A site built largely from loops poses an awkward chemical problem: a binder must compete with water for exposed polar groups while also fitting against scattered nonpolar side chains. The D-Tyr-tRNA(Tyr) deacylase of Trypanosoma presents such a site. All structures and binding effects described here are computed, and none has been measured.

Target sequence: MTVRVALQSIEKASLLLDNEQRYGSVGRGALIYIAFIGAVSEDALKNAVDVILTANVFHNLSSSDALPRSSDSLSSFPSADVLIVPQASLGGKLKGRNVQFHALVGKSEGELLYNQFCQLMRKARGVDSTTVDSNGVPLVGSAVGSSARVINGTWGNRQGLRLESQGPLTHVLDL

Starting minibinder: MEELLDTIDELIFAIKEQAEENGGDYVIDPEIEALFQKALTYAEDLGVDIEKTIDDQLYAYIMMAGADAVEEALRELLARR

Backbone model:
């Protein structure tokens, strides 16, 4: 039973939020792809959030550089944006030439876990939940904070993604 | 349970293969009907909800080519049961 993530360092990204044409955008920061492998306890979910925020697996969180100069944590760079992408395909296992998803959490339970993960990340990053919509996009007319964005894709939707990175330095973690 | 999930996978890929070969079109042919009936039998023997079991597997396939055809065909099969 595992929270599986793939983590990338990005310069910017935009993510389709509604299966049509509405995009959410982030600048320099972290991209988190996430899937849930079996039942995940509340404690395991909280631990996964803590590990993602404190692990020294990102680079260029404060500046652009063609080569990484350090491995940094999100917790050390409160100005870094976060983009969360639900990616059930991380839970795939090959059988022959086809991918099976038998180990994934059920669709409804996965949605609850995903929403909890996004809420925990947003809280930890200092984003006031009353100032953003369900995807973390600032509401029109809300007081503009200086906190970095935490944008999340919509569970069950197509995740159309465009991104730029100087070197994504991808890490796959089972938490 | 694994046999049910494997049968649902076989059903999904049979429909997907047709859609890929026929520009997104599919036919509920005897092979697809037999796979669906086999899945129904497994689900009945296990006492599980076939529709929920299909949904729990299908959401990971949303980005695959042919996903619309698969979803449409599975909905049609479920309506016929």

Each candidate carries replacements in the binder and is compared with the parent, the best design so far.

The first candidate changes L to N at position 5, in helix 1, and D to L at position 55, in helix 3. L5 rests against target H102, while D55 only grazes target K107. Predicted affinity decreases sharply, and no reliable binding mode emerges. Lost nonpolar contact or lost charge could be responsible.

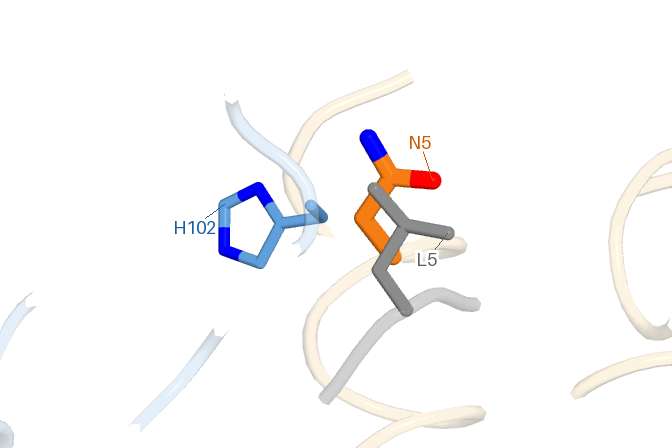
L to N at position 5 beside target H102, with the old side chain gray, the new one orange and target residues blue. Only one of the repeated predictions is pictured each time, with dashes for its possible hydrogen bonds; only those that persist from model to model count as bonds in the text.

The next candidate changes L to Y at position 5 and F to D at position 13, where the old residues contact target H102 and N98, respectively. Predicted affinity is essentially unchanged, and the parent stays. Y5 still meets H102, D13 finds no lasting partner, and gains and losses elsewhere may cancel.

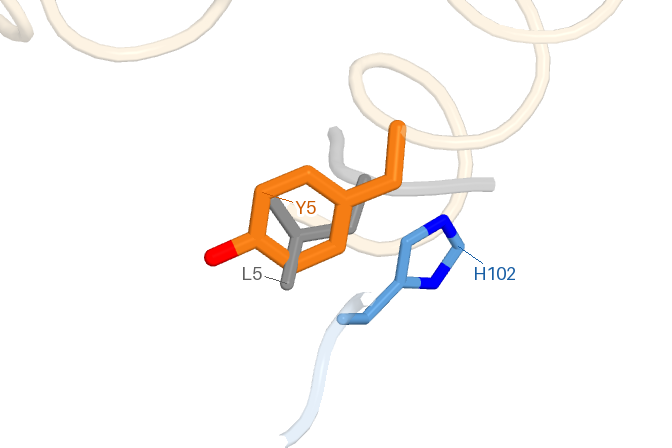
L to Y at position 5, beside target H102.

In helix 3, D to Y at position 56 accompanies Q to E at position 57. D56 lies against target G106 and hydrogen-bonds to the K107 backbone; Q57 brushes target H102. The pair is computed to be strongly unfavorable. The binder cannot be placed with confidence, plausibly because a bulky ring cannot reproduce aspartate's close approach to the backbone.

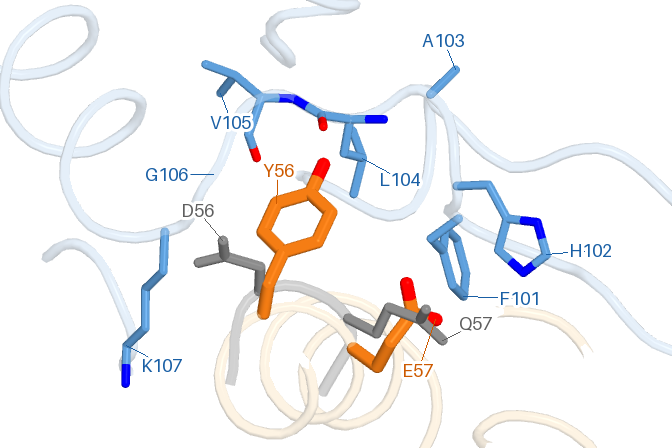
D to Y at position 56 and Q to E at position 57, laid onto the parent's pose near target F101 through K107.

Another candidate combines L to I at position 5, beside target H102, with D to A at position 6. D6 forms a salt bridge with target K95 and a hydrogen bond with Q100. Predicted affinity decreases. I5 keeps the H102 contact, but A6 has no stable partner, and binder E2 loses its bond to H102. The missing carboxylate is the likelier cause.

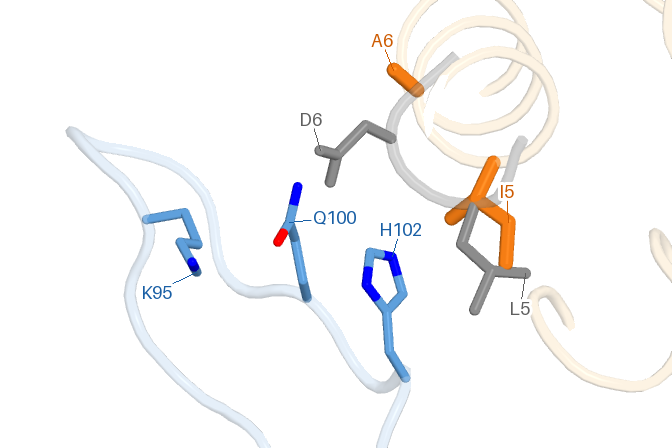
D to A at position 6 and L to I at position 5, with target K95, Q100 and H102.

L to V at position 5, again beside target H102, comes with Y to I at position 59. Y59 nestles among target A88, L104, K107 and W155 and hydrogen-bonds to the V105 backbone. The result is a large decrease in predicted affinity, with no dependable pose. Isoleucine lacks tyrosine's reach and hydroxyl, which probably matters here.

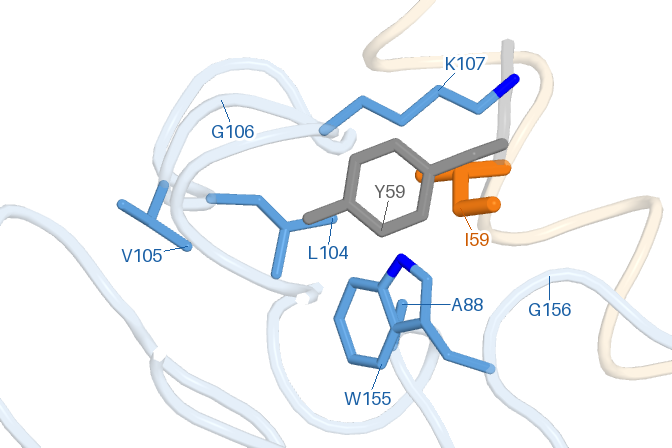
Y to I at position 59, among target A88, L104, V105, K107 and W155.

The same two residues, with the same partners, next change from L to Q at position 5 and Y to D at position 59. This is computed to be highly unfavorable, and the binding mode is uncertain. Aspartate would put a charge in partly nonpolar surroundings, although Q5 may also contribute.

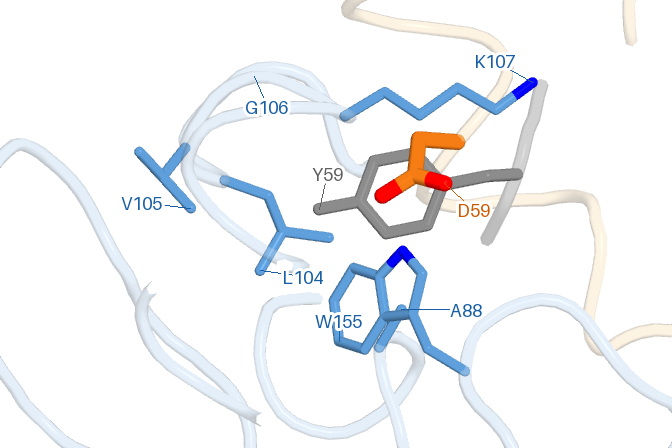
Y to D at position 59, among target A88, L104, V105, K107 and W155.

Q to D at position 57 is paired with M to Q at position 63. Q57 skims target H102, and M63 leans on target R158. Predicted affinity increases, and this candidate becomes the parent. D57 remains peripheral, whereas Q63 sits against target P86 and hydrogen-bonds to the A88 backbone. An amide satisfying a backbone group could explain the gain, though neither replacement is tested alone.

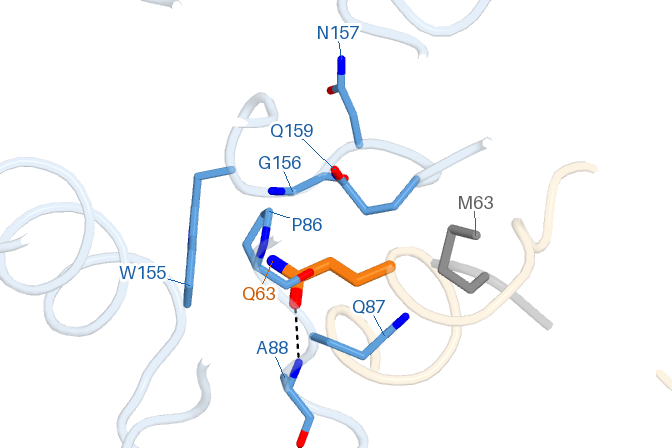
M to Q at position 63, with the old binder laid onto the new pose near target P86, Q87 and A88.

On this parent, D to P at position 57 joins A to Y at position 65, in a loop. D57 lightly touches target F101 and H102, as A65 does target R158. Predicted affinity decreases steeply, and no convincing complex forms. Proline may disrupt helix 3 here, or tyrosine may crowd the loop.

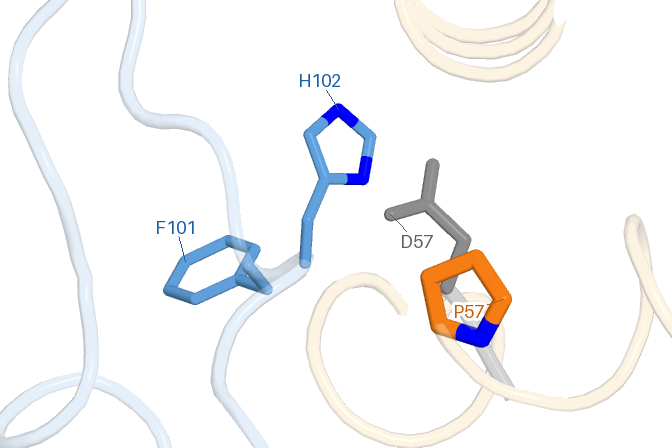
D to P at position 57, near target F101 and H102.

Back in helix 1, the replacements are E to T at position 2 and D to Y at position 6. E2 hydrogen-bonds to target H102, and D6 engages target K95 and Q100. The combination is computed to be very unfavorable. T2 makes no persistent contact and Y6 merely rests on K95, suggesting that bulk is a poor substitute for charge pairing and hydrogen bonds.

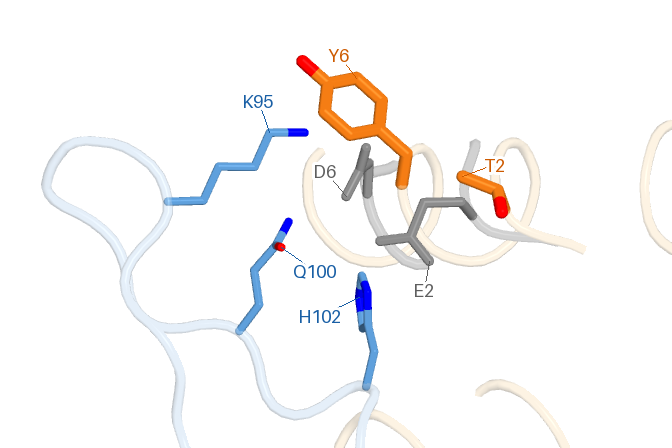
D to Y at position 6 and E to T at position 2, with target K95, Q100 and H102.

Next come D to N at position 9 and G to Y at position 66. D9 hydrogen-bonds to target Q100 and H102, while G66, in a loop, scarcely reaches target R158. Predicted affinity decreases greatly. N9 touches Q100 without those bonds, Y66 has no steady partner, and binder E2 loses its H102 bond, although binder Q63 gains contact with R158. Since asparagine resembles aspartate in size, charge may be what matters.

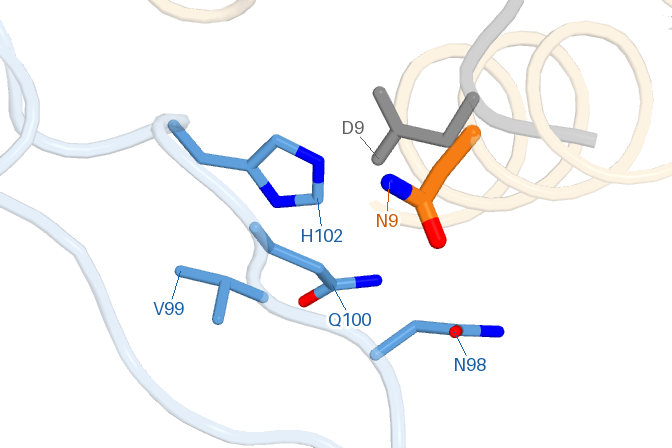
D to N at position 9, near target Q100 and H102.

With the same contacts at stake, another candidate changes D to L at position 9 and G to S at position 66. It too is computed to be strongly unfavorable. L9 only rests against target Q100, S66 makes no lasting contact, and binder E2 swaps target H102 for a salt bridge with K95. Lost hydrogen bonds are a likely cause, but both position 9 candidates also sacrifice a flexible glycine.

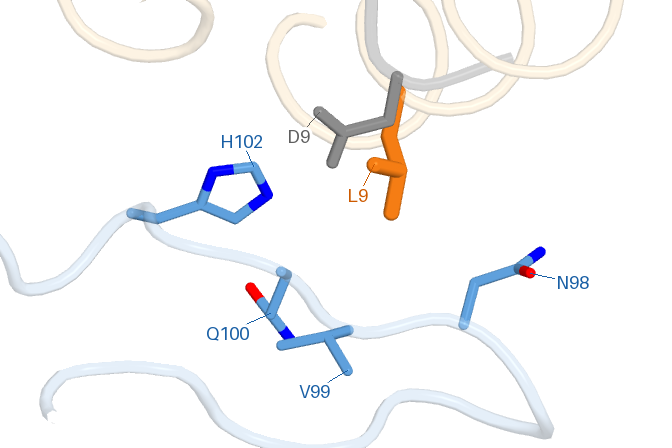
D to L at position 9, near target Q100 and H102.

Y to W at position 59 and Y to H at position 61 exchange aromatic rings. Besides their nonpolar contacts, Y59 and Y61 hydrogen-bond to the target backbone at V105 and V99, respectively. A large decrease in predicted affinity follows. W59 still contacts target A88, L104, K107 and W155, and H61 still meets target F101, but the backbone bonds vanish. Ring contact alone seems insufficient for at least one of these positions.

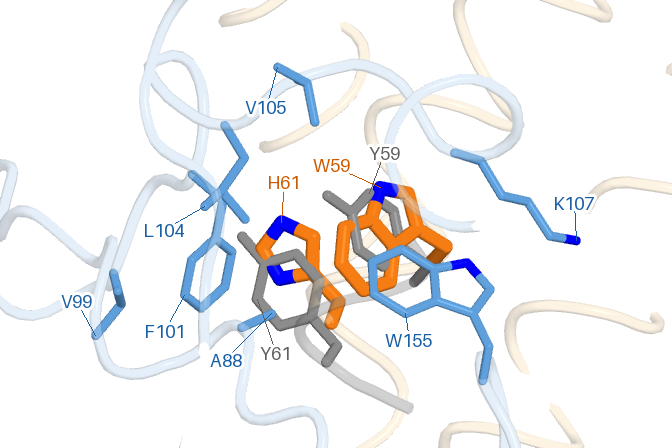
Y to W at position 59 and Y to H at position 61, with target V99, F101, V105 and W155.

F to N at position 13 is combined with A to P at position 60. F13 lies against target N98, and A60 against target A88 and F101. The pair is computed to be favorable and is carried forward as the new parent. P60 keeps alanine's partners and adds target L104, while N13 only grazes N98. Binder Y59 gives up L104, and binder E2 and Y61 lose their hydrogen bonds. Proline's compact ring may fill this nonpolar space well enough to compensate, though N13 could share the credit.

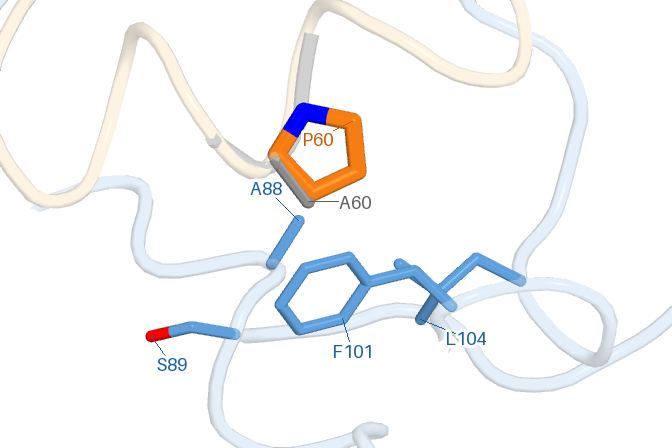
A to P at position 60, among target A88, S89, F101 and L104.

The following candidate changes D to T at position 56 and I to M at position 62. D56 holds the target backbone around G106 and K107, and I62 contacts target N157. Predicted affinity decreases sharply, leaving no trustworthy pose. Branched, neutral threonine may fail to reproduce aspartate's bond, but the effect of M62 cannot be separated.

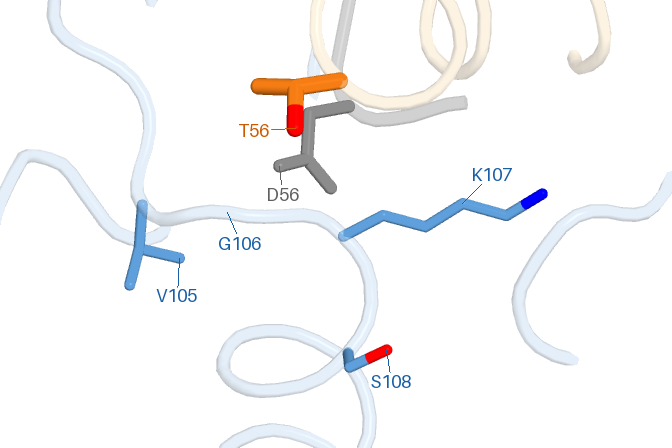
D to T at position 56, beside target V105 through S108.

P to A at position 60 comes with G to N at position 66. P60 fits against target A88, F101 and L104; G66 brushes target R158. This is computed to be highly unfavorable, with no reliable placement. Earlier parents tolerate A60, so lost proline contacts hardly explain it all, and removing the glycine may contribute.

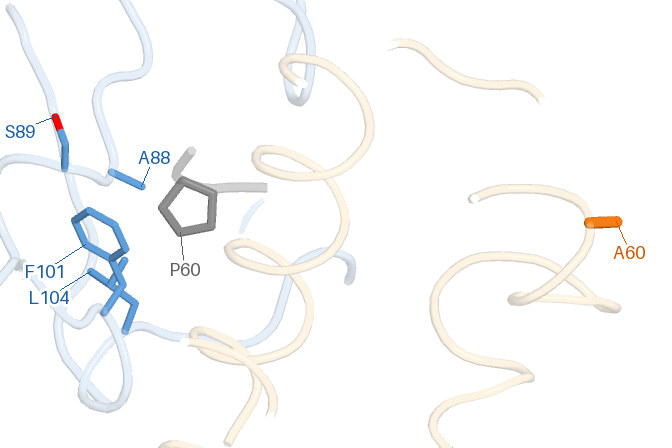
P to A at position 60, laid onto the parent's pose near target A88, F101 and L104.

E to L at position 2 and D to K at position 57 alter residues that only skim target K95 and H102, respectively. Predicted affinity decreases greatly. Both new residues stay peripheral, but binder Q63 loses its hold on target P86, A88 and G156, while gains include a salt bridge from binder D55 to target K107. The added net positive charge may shift the binder on this lysine-bearing surface.

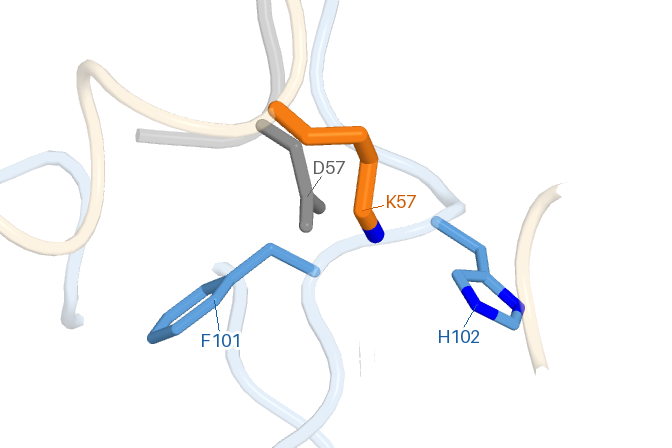
D to K at position 57, near target F101 and H102.

Another candidate changes D to Y at position 57, at the fringe of target H102, and Y to E at position 61, where the ring lies on target F101. It is computed to be unfavorable. Y57 contacts both target residues and hydrogen-bonds to the F101 backbone, but E61 finds no stable partner, and the bonds of binder D6 and D9 rearrange. Losing the Y61 ring may outweigh the new contacts.

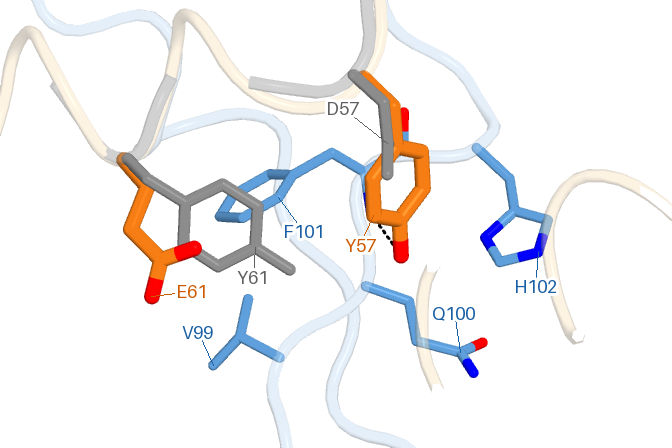
D to Y at position 57 and Y to E at position 61, with target V99 through H102.

D to E at position 56 is tried with Y to V at position 61. D56 bonds to the target backbone at K107, and Y61 covers target F101. Predicted affinity decreases steeply, and the pose is unresolved. Glutamate may be too long for the backbone bond, valine too short to reach F101, or both.

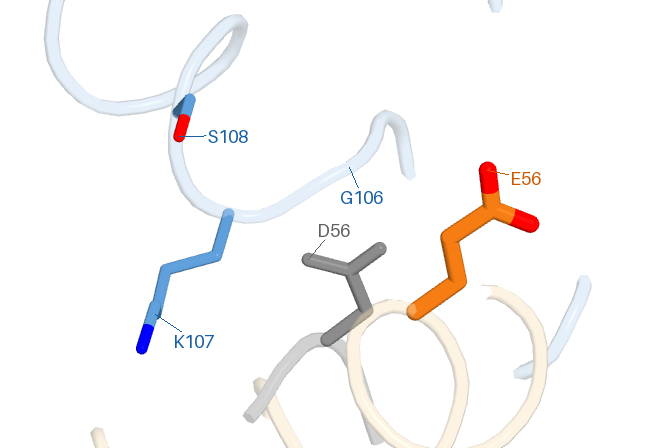
D to E at position 56, beside target G106, K107 and S108.

The best design overall carries F to N at position 13, Q to D at position 57, A to P at position 60 and M to Q at position 63. Its predicted affinity is far higher than that of the starting design, and its interface is modelled with confidence.

Final sequence: MEELLDTIDELINAIKEQAEENGGDYVIDPEIEALFQKALTYAEDLGVDIEKTIDDDLYPYIQMAGADAVEEALRELLARR

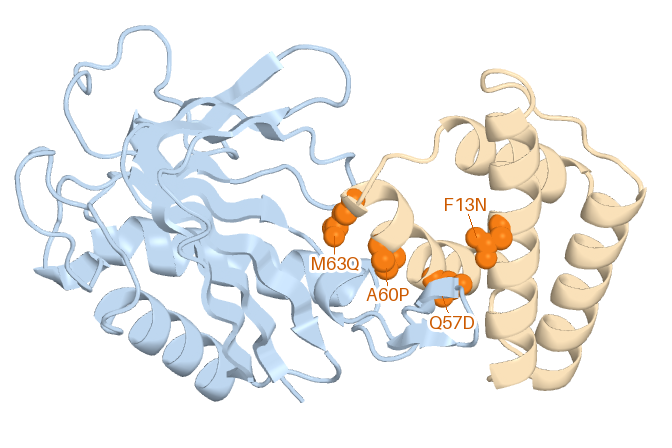
The final complex, with the target pale blue, the binder pale orange and side chains that differ from the start as orange spheres.

Against this target, the predictions favor short acidic side chains around a compact, ring-rich center. In helix 1, D6 pairs with target K95 and Q100, D9 bonds to target Q100 and H102, and position 5 supplies a sizable hydrophobic side chain against H102. In helix 3, D56, Y59 and Q63 hydrogen-bond to the target backbone at K107, V105 and A88. Binder Y59, P60 and Y61 together cover target A88, F101, L104 and W155, while binder I62 and M64 rest on target N157 and S89.

Because replacements come in pairs, lessons about single positions remain inferences. The predictions disfavor replacing the aspartates at 6, 9 and 56 or the tyrosines at 59 and 61, in several cases even with close relatives. They also argue against proline or lysine at 57 and against giving up the loop glycine at 66.